How does a binder grip a surface that mixes charged side chains, exposed backbone and small nonpolar patches? Charges and backbone need well-placed polar partners to replace the water they lose, while the patches need side chains that fit. That is the problem posed by this site on a glyoxalase/fosfomycin resistance/dioxygenase domain-containing protein from Bacillota.

Target sequence, possibly a single domain: MILGVHHISFIVSSEKCVEFYKILGFTEFYRKERAYDLIILLEGYGIQLELFVDPRHPKRAEAMDEPLGLRHMAFKVANIECEIERLSNACNLQLDHELQVDKISADWIGERYVFIRDLDGNVVELHE

Starting nanobody: EVQLVESGGGLVQAGGSLRLSCVASGITVSGRKMAWYRQPPGNERDWVATIGTTEIDYADSVKGRFTVSRDNAKNTLYLQMNSLEPEDTATYYCWDYRDGIWGQGTLVTVSS

Folding the sequences together gives this model.
């Protein structure tokens, strides 16, 4: 019997990108140095993130040529504008990074969402 | 601003030696996980060696021939390359795992 989602795993280019996910509210609980990469495990919101810090990988495809497969993670938020302000301030102060924020839109059933991007350009959705 | 600048590349005969340097600014190399990568012509970047917080690791293809080290006083990472082979021909880059910064690279050409 499947009991739920255990983790989501992906590759990032640097520890600075891992810090972005900590700003989102995840907490690091494990790390391991390997010869060519660094593995960092985060937990929050009932799931884990398994992050591989490994610069050997190409960036995800951009623009209109999305590959088949997973598109992005979406996080439930109480208020989009408040989260954009909080995340923008934290990214600027802690990462010296200007948060990339798209236009706030309505989904298929009229609920509000917005796309933001991590330091590697991976899409993250904030959804009310 | 974090910056990494590689140098020491050039043309060398097979069996020869070169020492590459990576001078860092905006970060301190001491105690930091850093690596050397290389990109052969027309290929992807390959891992060469890592100097981690406690350990040093090498790719099998260079083990015993290459040595990575750092000079904390000069804020510099080194790659000593001995017994060079034509297959070592590549642009060599240093890398910092924390900030994710590449240098501009230094070209090594090994002729037979």
């Amino acid at each position: 019997m499947i009991l739920g989602v255990h983790h989501i795993s992906f590759i990032v280019s640097s520890e600075k990108c891992v810090e972005f996910y900590k700003i989102l509210g995840f907490t690091e609980f494990y790390r391991k140095e390997r010869a060519y990469d660094l593995i960092i495990l985060l937990e929050g919101y009932g799931i884990q993130l398994e992050l591989f810090v490994d610069p050997r990988h190409p960036k995800r495809a951009e623009a209109m040529d999305e590959p088949l497969g997973l598109r992005h993670m979406a996080f439930k938020v109480a208020n989009i504008e408040c989260e954009i302000e909080r995340l923008s301030n934290a990214c600027n102060l802690q990462l010296d990074h200007e948060l990339q924020v798209d236009k706030i839109s309505a989904d298929w059933i009229g609920e509000r969402y917005v796309f933001i991007r991590d330091l590697d350009g991976n899409v993250v959705e904030l959804h009310e | 601003e974090v910056q990494l600048v590689e140098s020491g590349g050039g043309l060398v005969q097979a069996g020869g030696s070169l020492r590459l340097s990576c001078v860092a600014s905006g970060i301190t190399v001491s105690g930091r996980k850093m690596a050397w990568y290389r990109q052969p012509p027309g290929n992807e970047r390959d891992w060469v060696a890592t100097i981690g917080t406690t350990e040093i690791d090498y790719a099998d293809s260079v083990k015993g021939r290459f040595t990575v080290s750092r000079d904390n006083a000069k804020n510099t990472l080194y790659l000593q390359m001995n017994s060079l082979e034509p297959e070592d021909t590549a642009t060599y880059y240093c890398w910092d795992y924390r900030d994710g910064i590449w240098g501009q690279g230094t070209l090594v050409t090994v002729s037979s």

Residues are numbered sequentially along each chain, not by an antibody scheme. All structures and outcomes here are model predictions, not experimental results.

On the target, the site spans helical Glu15 and Lys16, a strand and loop running from Glu33 to Leu38, and a loop bearing Pro55. Each round makes swaps in the nanobody and compares the result with the parent sequence, the best design so far.

## Round 1

In which direction does Thr50Val/Asp57Glu/Gly100Asp push binding?

Prediction: Sharply downward. In the parent, Thr50 hydrogen-bonds to the backbone of target Ala35, Asp57 rests against that alanine, and Gly100 grazes target Ser13 and Ser14. The variant has no reliable modelled pose. Valine lacks threonine's hydroxyl and the other swaps add bulk, but their effects cannot be separated.

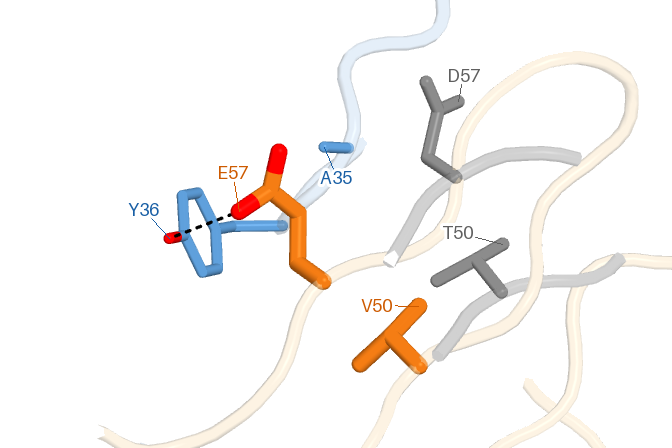
Thr50Val and Asp57Glu by target Ala35 and Tyr36, with old side chains gray, new ones orange and target residues blue. In every panel, a dashed line is a polar contact in that particular model; some don't hold up in repeat predictions, and the text doesn't count them.

## Round 2

Would the binder bind better or worse after Asp57Glu/Tyr97Asp?

Prediction: Much worse, with no dependable pose. The binder's Tyr97, in CDR3, pairs backbones with target Glu15, hydrogen-bonds to the backbone of Tyr36, and lies against Tyr36, Asp37 and Pro55. Aspartate plausibly fills that space poorly and brings charge near acidic neighbours, though Asp57Glu may also contribute.

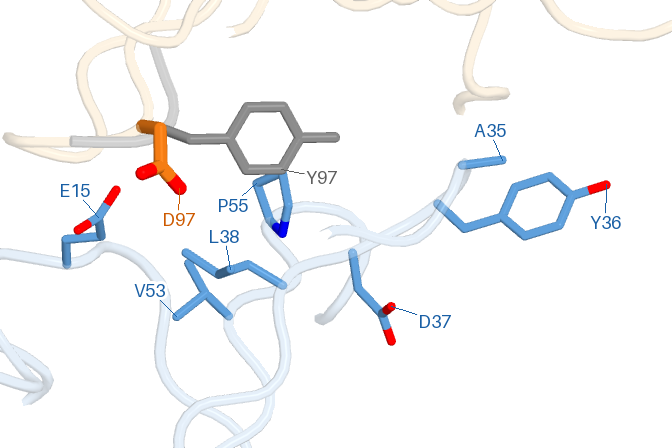
Tyr97Asp among target Glu15, Tyr36, Asp37 and Pro55.

## Round 3

How does binding shift, if at all, with Lys33Arg/Tyr97His?

Prediction: It shifts downward. The binder's Arg33 keeps lysine's salt bridge to target Glu33 and adds a bond to the Asp37 backbone. His97 turns toward target Glu15, Leu38 and Val53, leaving Tyr36 and Pro55, and binder Thr53 loses its backbone bond to Glu33. The new contacts apparently fail to repay the old.

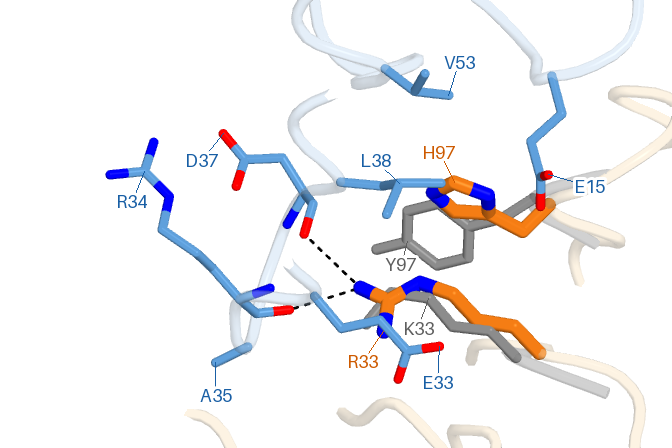
Tyr97His and Lys33Arg near target Glu15, Glu33, Asp37 and Leu38.

## Round 4

Does Thr50Ile damage the interface?

Prediction: Yes, binding likely suffers. This CDR2 position trades its hydrogen bond to the target's Ala35 backbone for nonpolar contact with Ala35 and Tyr36. Either the missing bond or the extra bulk could be responsible.

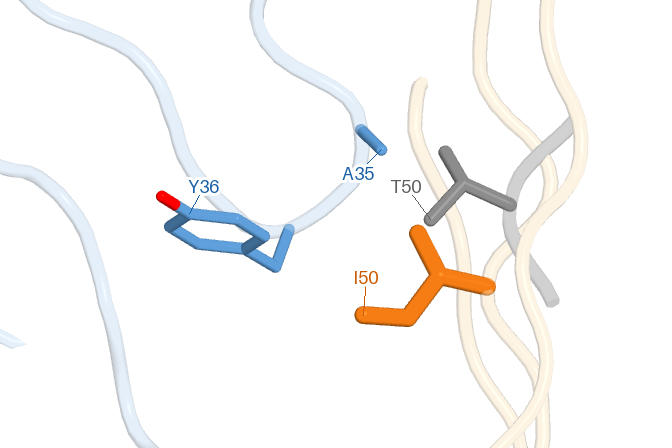
Thr50Ile beside target Ala35 and Tyr36.

## Round 5

Is the Glu55Gly/Trp95Ile/Arg98Tyr variant a stronger binder?

Prediction: Yes, stronger, and it becomes the parent sequence. Tyr98 keeps arginine's backbone bonds to target Glu15 and Lys16 and now leans on both residues, where arginine leaned only on Glu15. Ile95 retains target Pro55 but leaves Ser13, and binder position 55 has no lasting contact either way.

Replacing a positive charge beside Lys16 with a ring may help, but no swap is isolated. The gain comes despite losing the salt bridge from binder Lys33 to target Glu33.

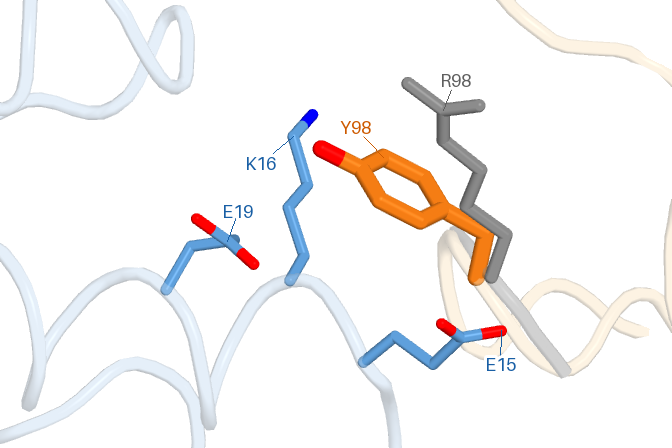
Arg98Tyr near target Glu15, Lys16 and Glu19.

## Round 6

Which way does Lys33Phe/Thr53His/Gly100Gln move binding?

Prediction: Nowhere; it stays about level, and the parent is kept. Phe33 gives up the bond to target Arg34's backbone but reaches Leu38. His53 holds target Glu33 through its backbone alone, while neighbouring binder Thr54 gains bonds to it. Gln100 meets target Ser13 and Pro55. Gains and losses may cancel.

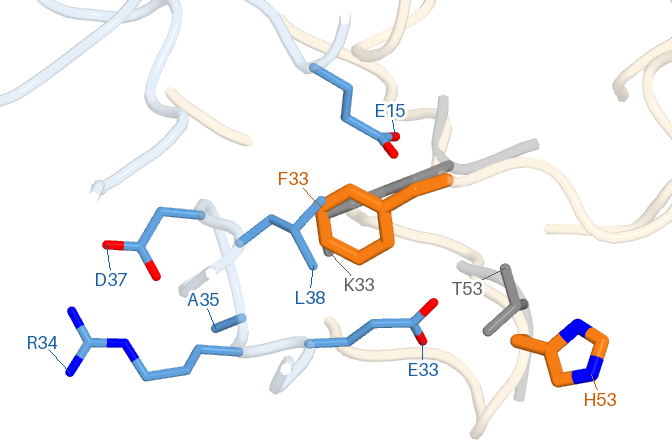
Lys33Phe and Thr53His near target Glu33, Arg34 and Leu38.

## Round 7

Would Thr53Trp leave binding better or worse?

Prediction: Neither, it should be similar, so the parent stays. Tryptophan loses threonine's side-chain bond to target Glu33 but keeps the backbone bond and spreads over Arg31, Glu33 and Leu38. Binder Thr54 and Lys33 strengthen their ties to Glu33 in the model, perhaps compensating. There seems to be room here, but no reward for filling it.

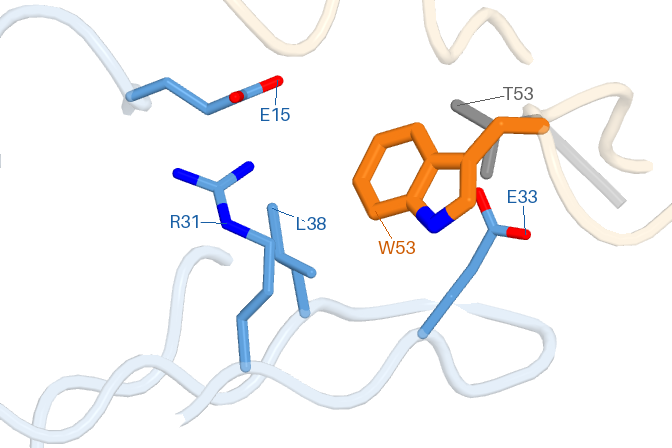
Thr53Trp by target Arg31, Glu33 and Leu38.

## Round 8

What shift in binding, if any, follows Gly31Asp/Ile95Phe?

Prediction: It shifts upward, making this the new parent. Binder position 31, in CDR1, makes no persistent contact before or after. Phe95, like isoleucine, sits on target Pro55. Aromatic rings often stack well on proline, but the contacts alone do not explain the gain or show which swap earns it.

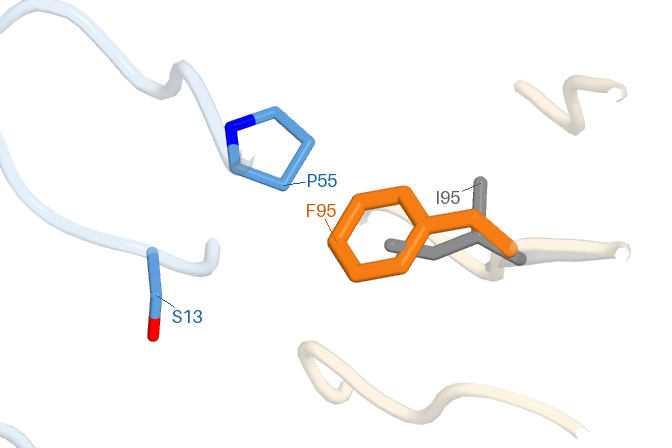
Ile95Phe near target Ser13 and Pro55.

## Round 9

Does Thr54Asp/Tyr97Ser/Tyr98His harm the interface?

Prediction: Yes, binding likely suffers badly. Asp54 bonds to target Glu33 through its backbone but puts like charges close together. Ser97 keeps only the backbone pairing with target Glu15. His98 loses its own pairing with Glu15 and its packing on Lys16, and binder Asp99 loses a salt bridge to Lys16. Any of these could matter.

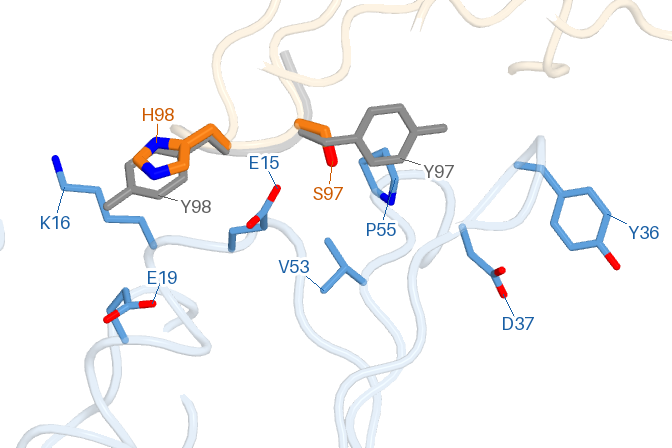
Tyr97Ser and Tyr98His near target Glu15, Lys16, Tyr36 and Pro55.

## Round 10

Is the Tyr97Asp variant a stronger binder?

Prediction: No, it is far weaker, and no credible pose emerges. This swap is enough by itself, probably because a short carboxylate cannot replace a ring lying against target Tyr36 and Pro55.

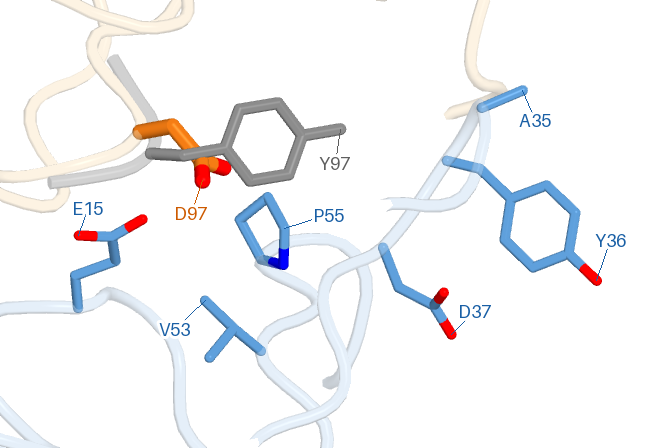
Tyr97Asp with target Tyr36, Asp37 and Pro55.

## Round 11

In which direction does Tyr97Met push binding?

Prediction: Steeply downward. Methionine preserves the backbone pairing with target Glu15 but settles on Val53, abandoning Tyr36 and Pro55. Binder Thr53 also loses its backbone bond to target Glu33. Being large and nonpolar is apparently insufficient here.

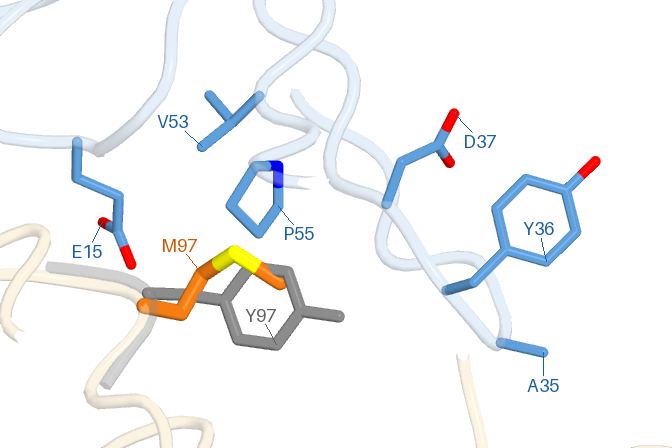
Tyr97Met near target Glu15, Tyr36, Val53 and Pro55.

## Round 12

Would the binder fare better or worse with Phe95Lys/Tyr97Phe?

Prediction: Much worse, apparently. Phe97 still lies against target Tyr36 and Pro55 but, lacking a hydroxyl, loses the bond to Tyr36's backbone. Lys95 still touches Pro55, though with a charged chain in place of a ring. The hydroxyl may matter greatly, but this pair cannot establish that.

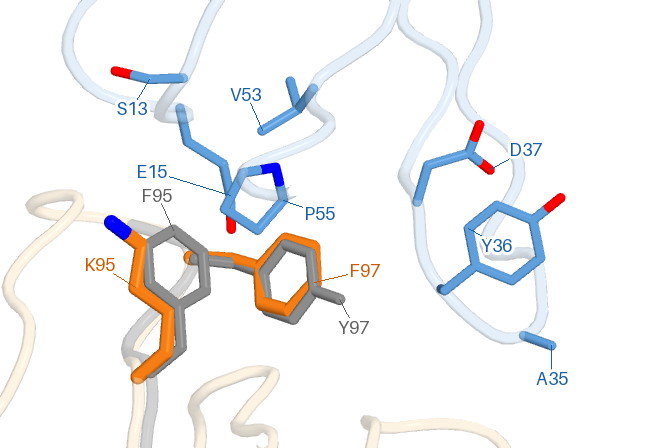
Tyr97Phe and Phe95Lys around target Tyr36 and Pro55.

## Round 13

How does binding change, if at all, with Thr53Met/Tyr97Ile?

Prediction: It falls a long way, and the pose is unresolved. Methionine cannot reproduce threonine's side-chain bond to target Glu33, and isoleucine offers neither ring nor hydroxyl to target Tyr36. Since binder position 53 accepted tryptophan, Tyr97Ile is the likelier cause.

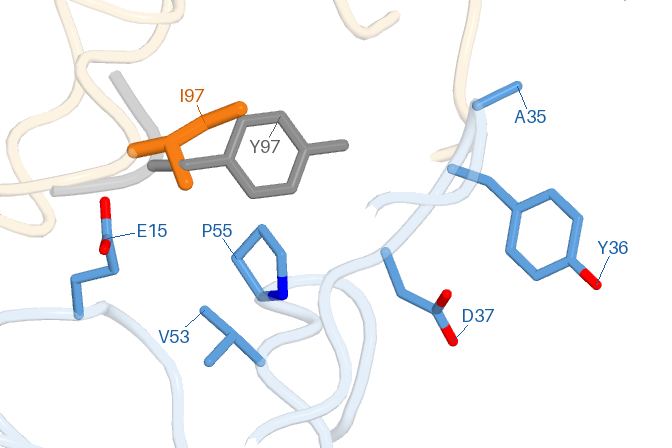
Tyr97Ile among target Glu15, Tyr36 and Pro55.

## Round 14

Does Phe95Leu/Tyr97Asp/Tyr98Arg damage the interface?

Prediction: Yes, severely, leaving no trustworthy pose. The binder sheds the CDR3 rings that covered target Pro55, Tyr36, Glu15 and Lys16. Tyr97Asp alone had a similar effect, so little can be learned about its companions.

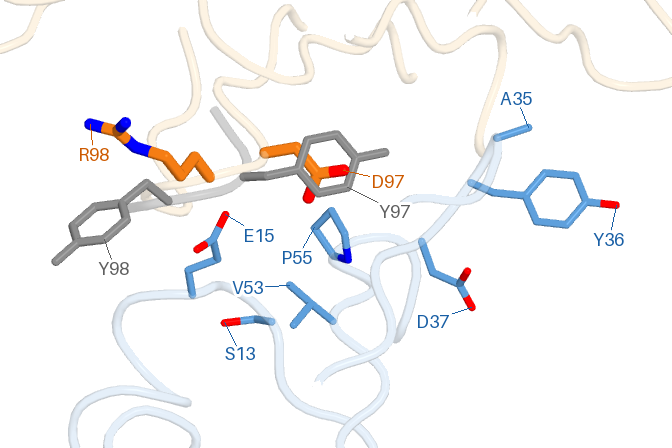
Tyr97Asp and Tyr98Arg near target Glu15, Tyr36 and Pro55.

## Round 15

Is the Thr50Phe/Thr53Val/Tyr97Asp variant a stronger binder?

Prediction: No, it is much weaker, again without a settled pose. The CDR2 swaps remove hydroxyls that bonded to target Ala35 and Glu33, but Tyr97Asp masks whatever they do.

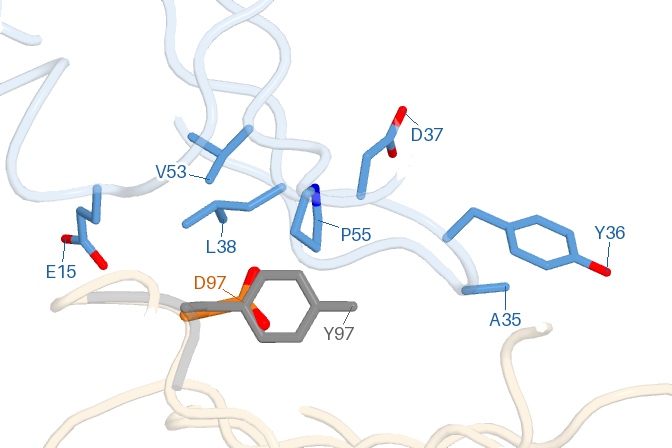
Tyr97Asp near target Tyr36, Asp37, Leu38 and Pro55.

## Round 16

Which way does Thr50Ala push binding?

Prediction: Upward, and the swap is kept. Alanine gives up the bond to target Ala35's backbone and only brushes that residue. Binder Lys33 now bonds to that backbone and reaches target Leu38, while binder Thr54 gains a backbone bond to target Glu33.

Isoleucine also lost threonine's bond yet was predicted to do worse, which suggests that size matters more here than the hydroxyl. A small side chain may let its neighbours settle against the target.

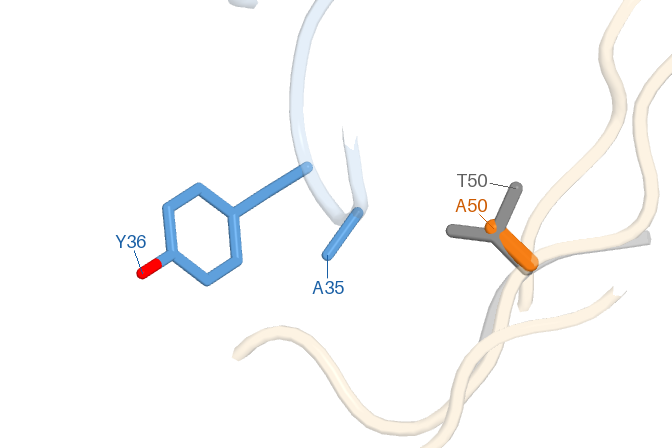
Thr50Ala beside target Ala35 and Tyr36.

## The resulting design

The best design carries Gly31Asp/Thr50Ala/Glu55Gly/Trp95Phe/Arg98Tyr. It is predicted to bind far better than the starting nanobody, with a confidently modelled interface.

Final sequence: EVQLVESGGGLVQAGGSLRLSCVASGITVSDRKMAWYRQPPGNERDWVAAIGTTGIDYADSVKGRFTVSRDNAKNTLYLQMNSLEPEDTATYYCFDYYDGIWGQGTLVTVSS

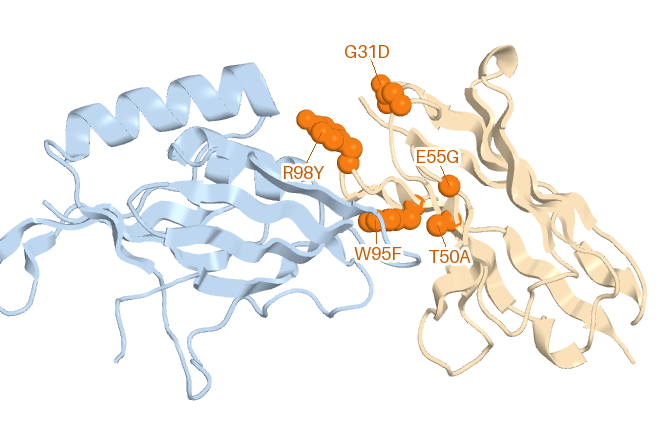
The final complex, target pale blue and binder pale orange, with side chains that differ from the start as orange spheres.

The predictions favor an aromatic CDR3 centred on Tyr97, whose ring meets target Tyr36, Leu38 and Pro55 while it hydrogen-bonds to the Tyr36 backbone. Binder residues 97 and 98 pair with the backbone of target Glu15 and Lys16, and Asp99 supplies a salt bridge to Lys16. Phe95 and Tyr98 belong to favored combinations, though neither is tested alone.

The binder's framework adds aromatic cover, with Tyr37 and Trp102 on target Pro55 and Trp47 on Ala35 and Tyr36. Binder Lys33 bonds to the backbone of target Arg34 and Ala35, helped, it seems, by a small residue at binder position 50. Thr53 and Thr54 offer hydrogen bonds to target Glu33, and position 53 also tolerates a large ring.

The predictions argue against bulk at binder position 50 and, more tentatively, against an acid at 54 or a charge at 95. Above all, they favor keeping Tyr97, since every variant that replaces it is expected to bind worse.